Client: A glutamate on a loop of this bacterial histidine kinase lies within reach of both CDR1 and CDR2 of my nanobody.

Target: MSAKVILYVEDNEFNRKIVRDLLKRTKYELIEAHDGEAGVATAIEKKPDLILMDIQLPKISGMEAMRRIRSEESMAETPIIAITSFALSGDDVKAKEAGATAYLAKPYSPFDLLKAIRSLLPEA

Starting nanobody: QVQLQESGGGLVQPGGSLRLSCAASGFTFRIIASSWVRQAPGEGREWVSSIYSKTGLKWYADSVKGRFTIARDNVKNTLYLLMDSLKSDDTAVYYCAKRVRLPDGPVKYYWGQGTQVTVSS

Backbone model:
């Protein structure tokens, strides 16, 4: 089988570059979407093995994007890591209720992101 | 009629162990994930652990990693939470929750009634 595919849904180009550079030394392949609607469309079309979902997105929020992705049976159990910009009480609960598998609050270390990815999607 | 019933709670000393059970009945739709969620007095809900039905993937909150183990018995249709090294901070009502895919496509959570866990010396 070929490399595992990760979809990163993030509207900020700088943040996308950080994750792109982080995953460069791994066997994961990265695909990207720039807003919630594109994130949903790409997830359904490409069926990635894991999704990194920023919650604050243009068009539809990451919460709504996750709900739509989870409506697809083929994506029902695909790991989704929700990434939130705010450590507000309740965002983790809302993300889990919307369909997230796990969550990370910004700021996160690159180590913590890789650890979360590997715990849900082993490279080998 | 979908029903979830937790059991196994009780009073335990710090450092003790408990096993919670969740019996499920009446499910005619695909269960996607089964979870334990707790609520301490005066606090919001905290997701503790989940297990996914098809993949078997498990997730744990950092607050319980290494101390709690989620497991299921598909023959008995029972979900378990094995709790070791209990602390006073683990005092809460523990709920079983199941994420279900309905035939029309919506995803819905079903919740049990909860079982009380009290950790005190």
């Amino acid at each position: 089988m070929s490399a595992k595919v990760i979809l990163y849904v993030e509207d900020n180009e700088f943040n996308r570059k950080i994750v792109r550079d982080l995953l460069k030394r791994t066997k994961y392949e990265l695909i990207e979407a720039h807003d919630g609607e594109a994130g949903v469309a790409t997830a359904i079309e490409k069926k990635p093995d894991l999704i990194l979902m920023d919650i604050q997105l243009p068009k539809i929020s990451g919460m709504e994007a996750m709900r739509r992705i989870r409506s697809e049976e083929s994506m029902a159990e695909t790991p989704i890591i929700a990434i939130t910009s705010f450590a507000l009480s309740g965002d983790d609960v809302k993300a889990k209720e919307a369909g997230a598998t796990a969550y990370l609050a910004k700021p996160y270390s690159p180590f913590d992101l890789l650890k979360a990815i590997r715990s849900l999607l082993p490279e080998a | 009629q979908v029903q979830l019933q937790e059991s196994g709670g009780g009073l335990v000393q710090p450092g003790g162990s408990l096993r919670l059970s969740c019996a499920a009945s009446g499910f005619t739709f695909r269960i996607i994930a089964s979870s334990w969620v707790r609520q301490a007095p005066g606090e919001g809900r905290e997701w503790v652990s989940s297990i996914y039905s098809k993949t078997g993937l498990k997730w744990y909150a950092d607050s319980v990693k290494g101390r709690f183990t989620i497991a299921r018995d598909n023959v008995k249709n029972t979900l378990y939470l094995l709790m070791d090294s209990l602390k006073s901070d683990d005092t809460a009502v523990y709920y079983c929750a199941k994420r279900v895919r309905l035939p029309d496509g919506p995803v819905k959570y079903y919740w049990g009634q909860g079982t009380q866990v009290t950790v005190s010396s």

Consultant: That is target Glu77, numbering each chain sequentially rather than by an antibody scheme. It forms an acidic patch with Glu73, while the target's Pro79 and Leu120 offer a nonpolar surface. Every structure and binding effect here is computed, not measured.

Client: What do the nanobody edits Tyr52→Lys and Arg101→His do?

Consultant: The mutant ranks far worse than the start, our first reference. In CDR2, Tyr52 rests against target Glu77 and Thr101. In CDR3, Arg101 salt-bridges target Glu73 and hydrogen-bonds to the backbone of Arg70 and Ser71. A shorter, mostly neutral histidine probably cannot do the same, but there is no reliable pose, and neither edit is isolated.

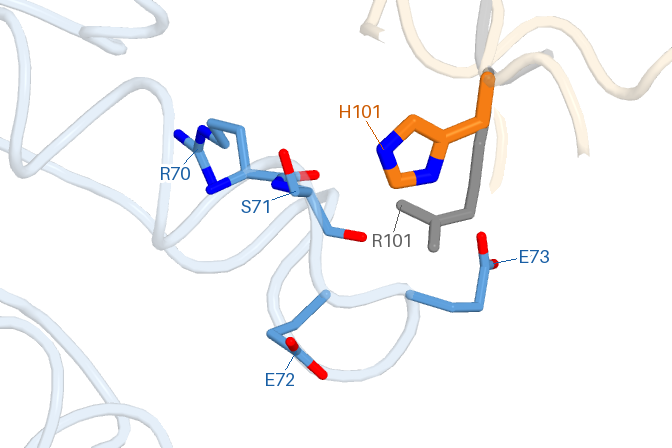
Arg101→His, overlaid on the reference pose near target Arg70, Ser71 and Glu73, with the old side chain gray, the new orange and target residues blue. Only one of the repeated predictions is pictured each time, with dashes for its possible hydrogen bonds; the text goes by what most predictions agree on, which may be fewer bonds.

Client: And Ile32→Met with Val107→Tyr?

Consultant: The calculation strongly disfavors them. CDR1 position 32 touches target Ala76 either way. In CDR3, valine only grazes target Arg70, whereas tyrosine lies against it and hydrogen-bonds to the backbone of Glu97, Ala98 and Gly99. Binder Arg30 loses its packing against target Glu73, but the contacts hardly explain so large a drop.

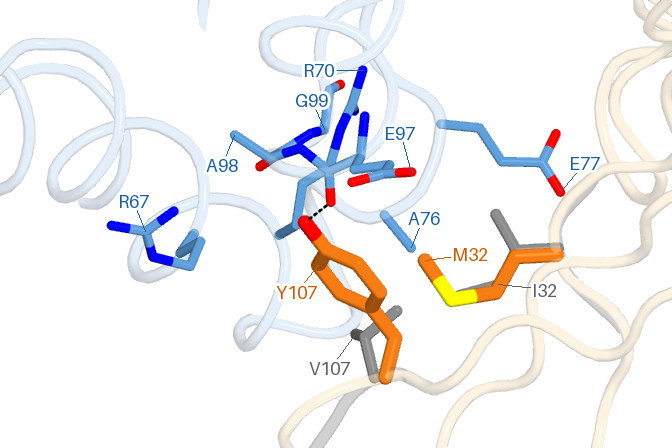
Val107→Tyr and Ile32→Met, with target Arg70, Ala76 and Glu97.

Client: What about Ser50→Gln, Leu57→Phe and Arg99→Glu?

Consultant: Together they are predicted to be highly deleterious. CDR2's Leu57 sits on target Pro79 and Leu120, while Ser50 in CDR2 and Arg99 in CDR3 only brush the target. Crowding or the charge reversal could be responsible, but the mutant cannot be placed with confidence.

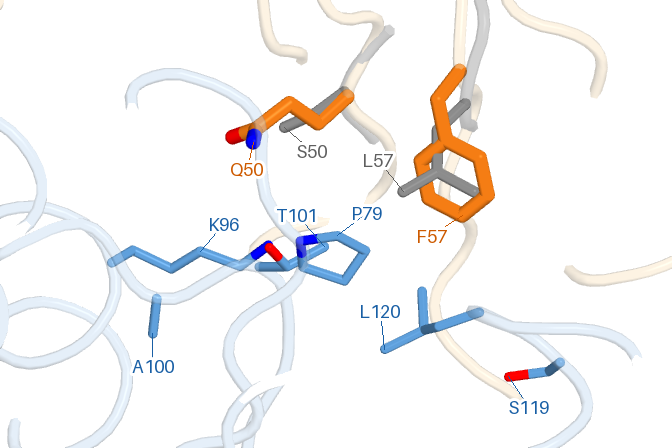
Leu57→Phe and Ser50→Gln, with target Pro79, Lys96 and Leu120.

Client: Leu57→Val on its own?

Consultant: It ranks far worse, with no dependable pose. Valine is still hydrophobic but a carbon shorter, so reaching target Pro79 and Leu120 may depend on leucine's shape.

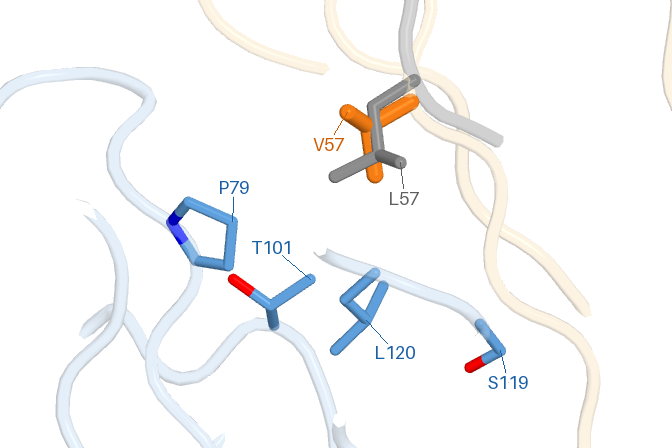
Leu57→Val beside target Pro79 and Leu120.

Client: How does Tyr52→Lys fare with Trp59→Val?

Consultant: The pair is heavily disfavored. CDR2 gives up two rings: Tyr52, against target Glu77 and Thr101, and Trp59, against target Lys96 and Ala102. Losing those broad surfaces is a plausible cause, though the new contacts are uncertain.

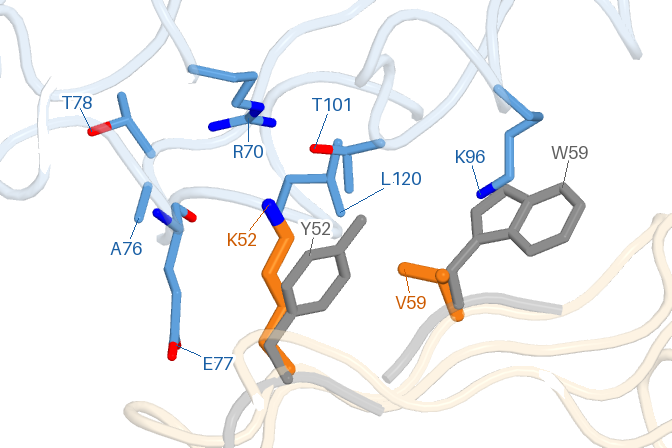
Trp59→Val and Tyr52→Lys, overlaid on the reference pose near target Glu77, Lys96 and Thr101.

Client: Lys54→Arg with Tyr109→Trp?

Consultant: This mutant ranks better and becomes the reference. CDR2 position 54 keeps its charge and its backbone hydrogen bond to target Glu77. In CDR3, the larger ring at 109 still lies against target Glu97, and its hydrogen bond moves from the backbone of Lys96 to that of Glu97. Either edit could supply the gain.

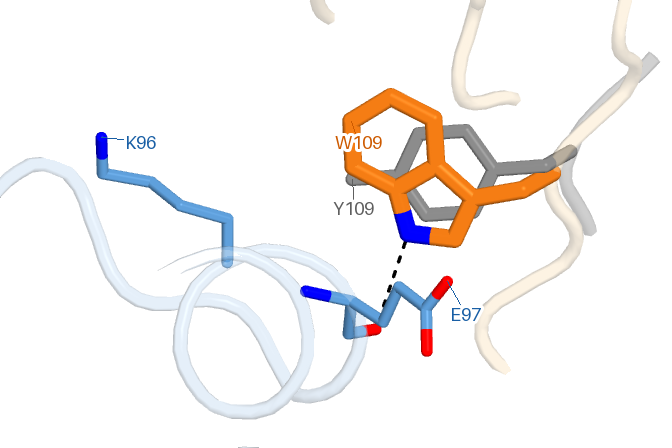
Tyr109→Trp beside target Lys96 and Glu97.

Client: What does Arg99→Met do?

Consultant: It is disfavored. In this reference, binder Arg99 sits near the like-charged target Arg70 but also hydrogen-bonds to the backbone of target Ala76. Methionine removes both interactions and makes only glancing contact, so the lost bond may outweigh the relief from repulsion here.

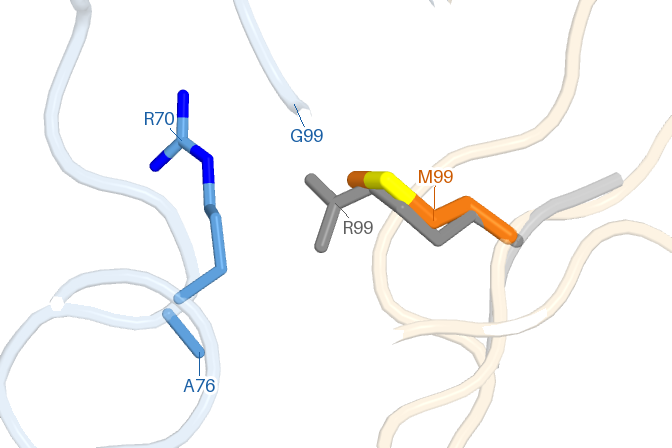
Arg99→Met among target Arg70, Ala76 and Gly99.

Client: And Thr55→Lys?

Consultant: The prediction is strongly deleterious. CDR2's Thr55 nestles against target Glu77 and hydrogen-bonds to it through both backbone and side chain. Lysine scarcely touches it, suggesting that an opposite charge cannot replace a well-placed hydroxyl.

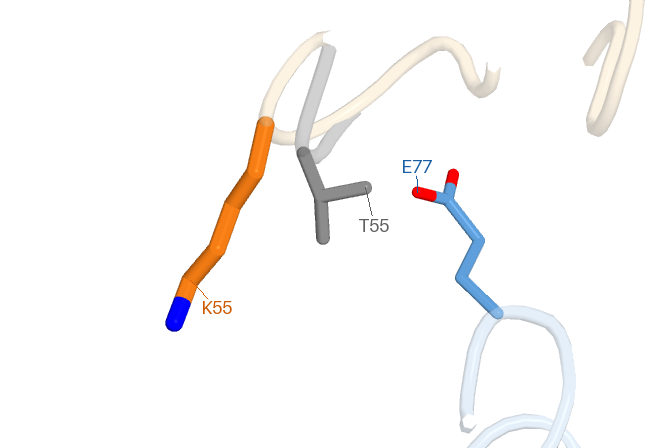
Thr55→Lys beside target Glu77.

Client: Arg54→His?

Consultant: That ranks far worse. Binder Arg54 bonds to target Glu77 through its backbone, which histidine could also do, and no trustworthy pose shows what changes. Losing positive charge near the acidic patch may matter.

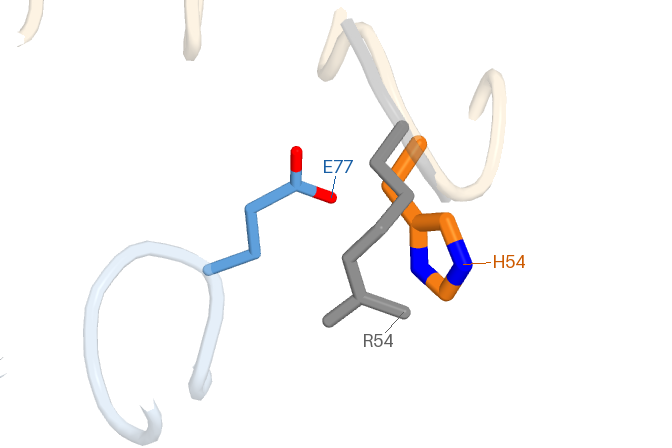
Arg54→His beside target Glu77.

Client: What about Arg54→Leu with Trp109→His?

Consultant: The calculation disfavors them by a wide margin. Leu54 keeps the backbone bond to target Glu77 and adds packing, but has no charge. His109 still touches target Glu97 but loses the hydrogen bond to its backbone. Either loss could contribute.

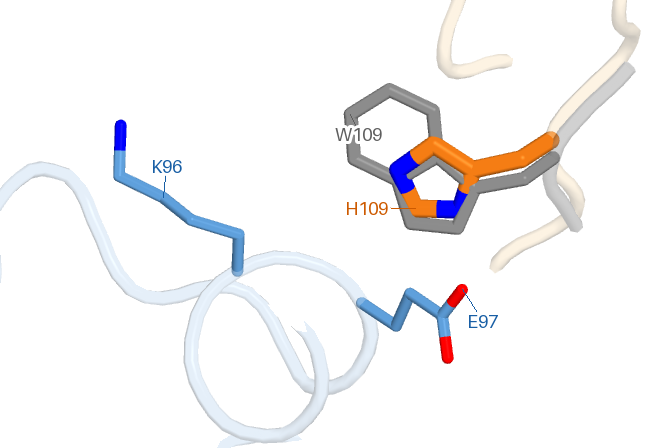
Trp109→His beside target Lys96 and Glu97.

Client: How about Thr55→Ser?

Consultant: It is predicted to be beneficial and joins the reference. Serine keeps both hydrogen bonds to target Glu77 while shedding threonine's methyl group and its packing. Binder Arg54 gains a salt bridge to target Glu73, and binder Tyr52 a hydrogen bond to target Arg70. Perhaps the smaller residue lets CDR2 settle more comfortably.

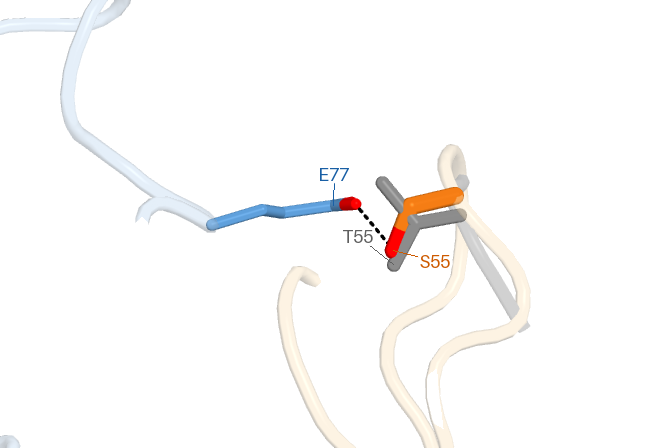
Thr55→Ser beside target Glu77.

Client: Lys58→Ile, Arg99→Leu and Pro106→Thr together?

Consultant: They are favored, and all three carry forward. Position 58 in CDR2 only skims target Leu120, and 106 in CDR3 has no lasting contact, before or after. Leu99 removes the like charge near target Arg70. Methionine does so too, but in the Ser55 reference Arg99 no longer bonds to target Ala76, which may make it cheaper to replace. No single edit can be credited.

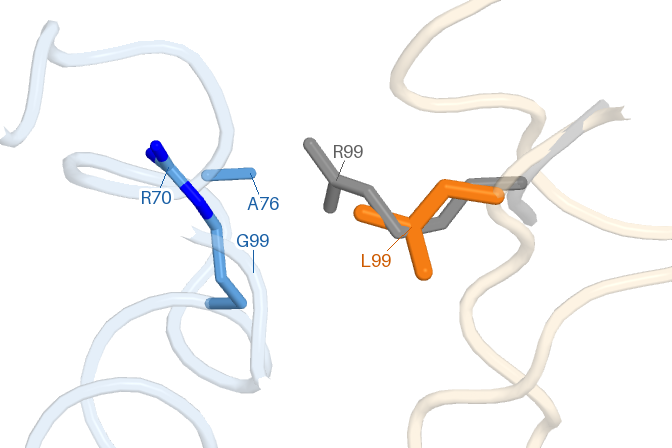
Arg99→Leu among target Arg70, Ala76 and Gly99.

Client: What happens with Arg54→Gly?

Consultant: The mutant ranks far worse. The backbone bond to target Glu77 survives, but the packing against it and the salt bridge to target Glu73 vanish. The side chain therefore seems important, and glycine may also loosen the loop.

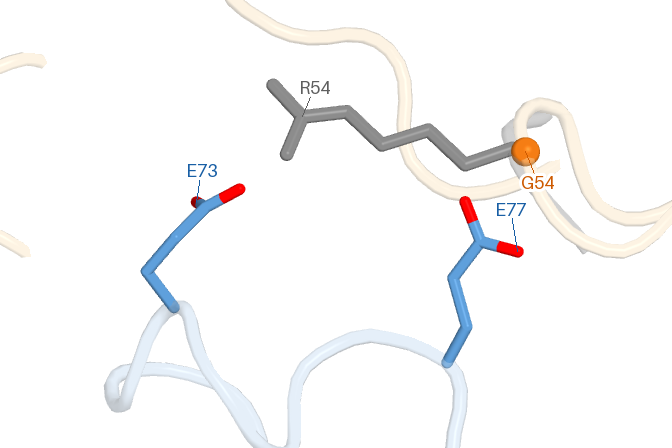
Arg54→Gly beside target Glu73 and Glu77.

Client: And Arg30→Glu?

Consultant: A large deleterious effect is predicted. CDR1's Arg30 forms salt bridges with target Glu73 and Glu77. Glutamate forfeits both and puts a negative charge near Glu73, where it is probably repelled.

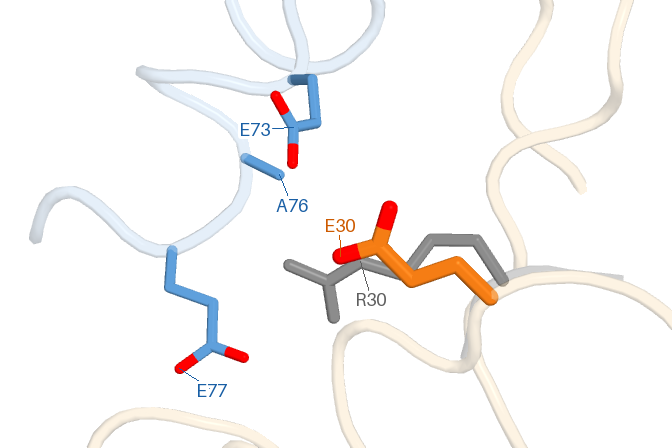
Arg30→Glu near target Glu73, Ala76 and Glu77.

Client: Ser50→Tyr with Leu57→Tyr?

Consultant: They are strongly disfavored, leaving no convincing pose. Binder Ser50 has no consistent target contact, while Leu57 fits against target Pro79 and Leu120. Two bulky rings may overcrowd this side of CDR2.

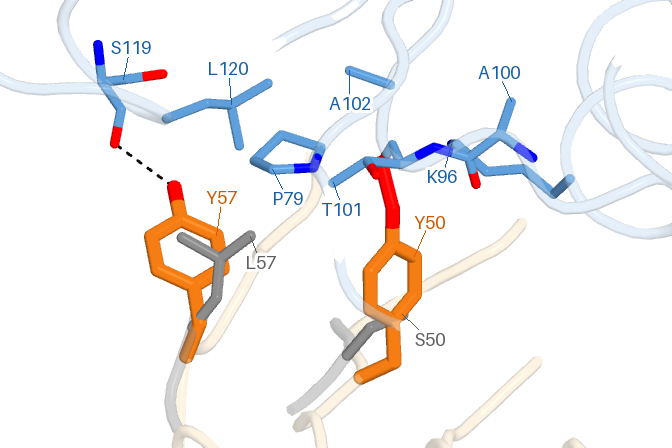
Ser50→Tyr and Leu57→Tyr, with target Pro79, Lys96 and Leu120.

Client: What about Leu57→Val, Val107→Thr and Trp109→His?

Consultant: That combination ranks far worse. Val57 only just reaches target Pro79 and Leu120, Thr107 loses valine's packing against target Arg70, and His109 loses tryptophan's hold on target Lys96 and Glu97. All could contribute, though only Leu57→Val has a result of its own.

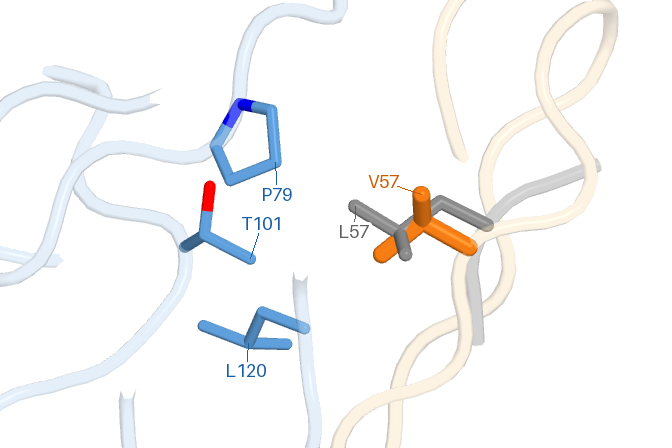
Leu57→Val near target Pro79, Thr101 and Leu120.

Client: Which design comes out best?

Consultant: The one carrying Lys54→Arg, Thr55→Ser, Lys58→Ile, Arg99→Leu, Pro106→Thr and Tyr109→Trp. It ranks far better than the start, with a confidently predicted interface.

Its sequence: QVQLQESGGGLVQPGGSLRLSCAASGFTFRIIASSWVRQAPGEGREWVSSIYSRSGLIWYADSVKGRFTIARDNVKNTLYLLMDSLKSDDTAVYYCAKLVRLPDGTVKWYWGQGTQVTVSS

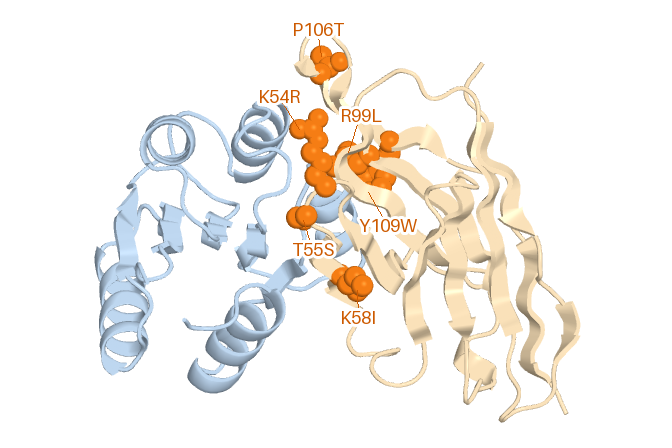
The final complex, with the target pale blue, the binder pale orange and side chains that differ from the start as orange spheres.

Client: So what does this target want from a binder?

Consultant: At target Glu73 and Glu77, the predictions favor arginines at binder positions 30 and 54, plus a small hydroxyl at 55, preferably serine. Binder Arg101 also pairs with Glu73, though no mutant isolates its role.

For packing, they favor leucine at binder 57, against target Pro79 and Leu120. On evidence from combined edits, they also favor large aromatics on the binder: Tyr52 against target Glu77 and Thr101, Trp59 against Lys96 and Ala102, and Trp109 against Glu97.

They disfavor an acid at binder 30, losing the charge at 54, lysine at 55 and valine at 57. Mutants with rings at 57 or histidine at 109 also rank poorly, always alongside other edits. Extra contacts, as with tyrosine at 107, do not ensure better predicted binding.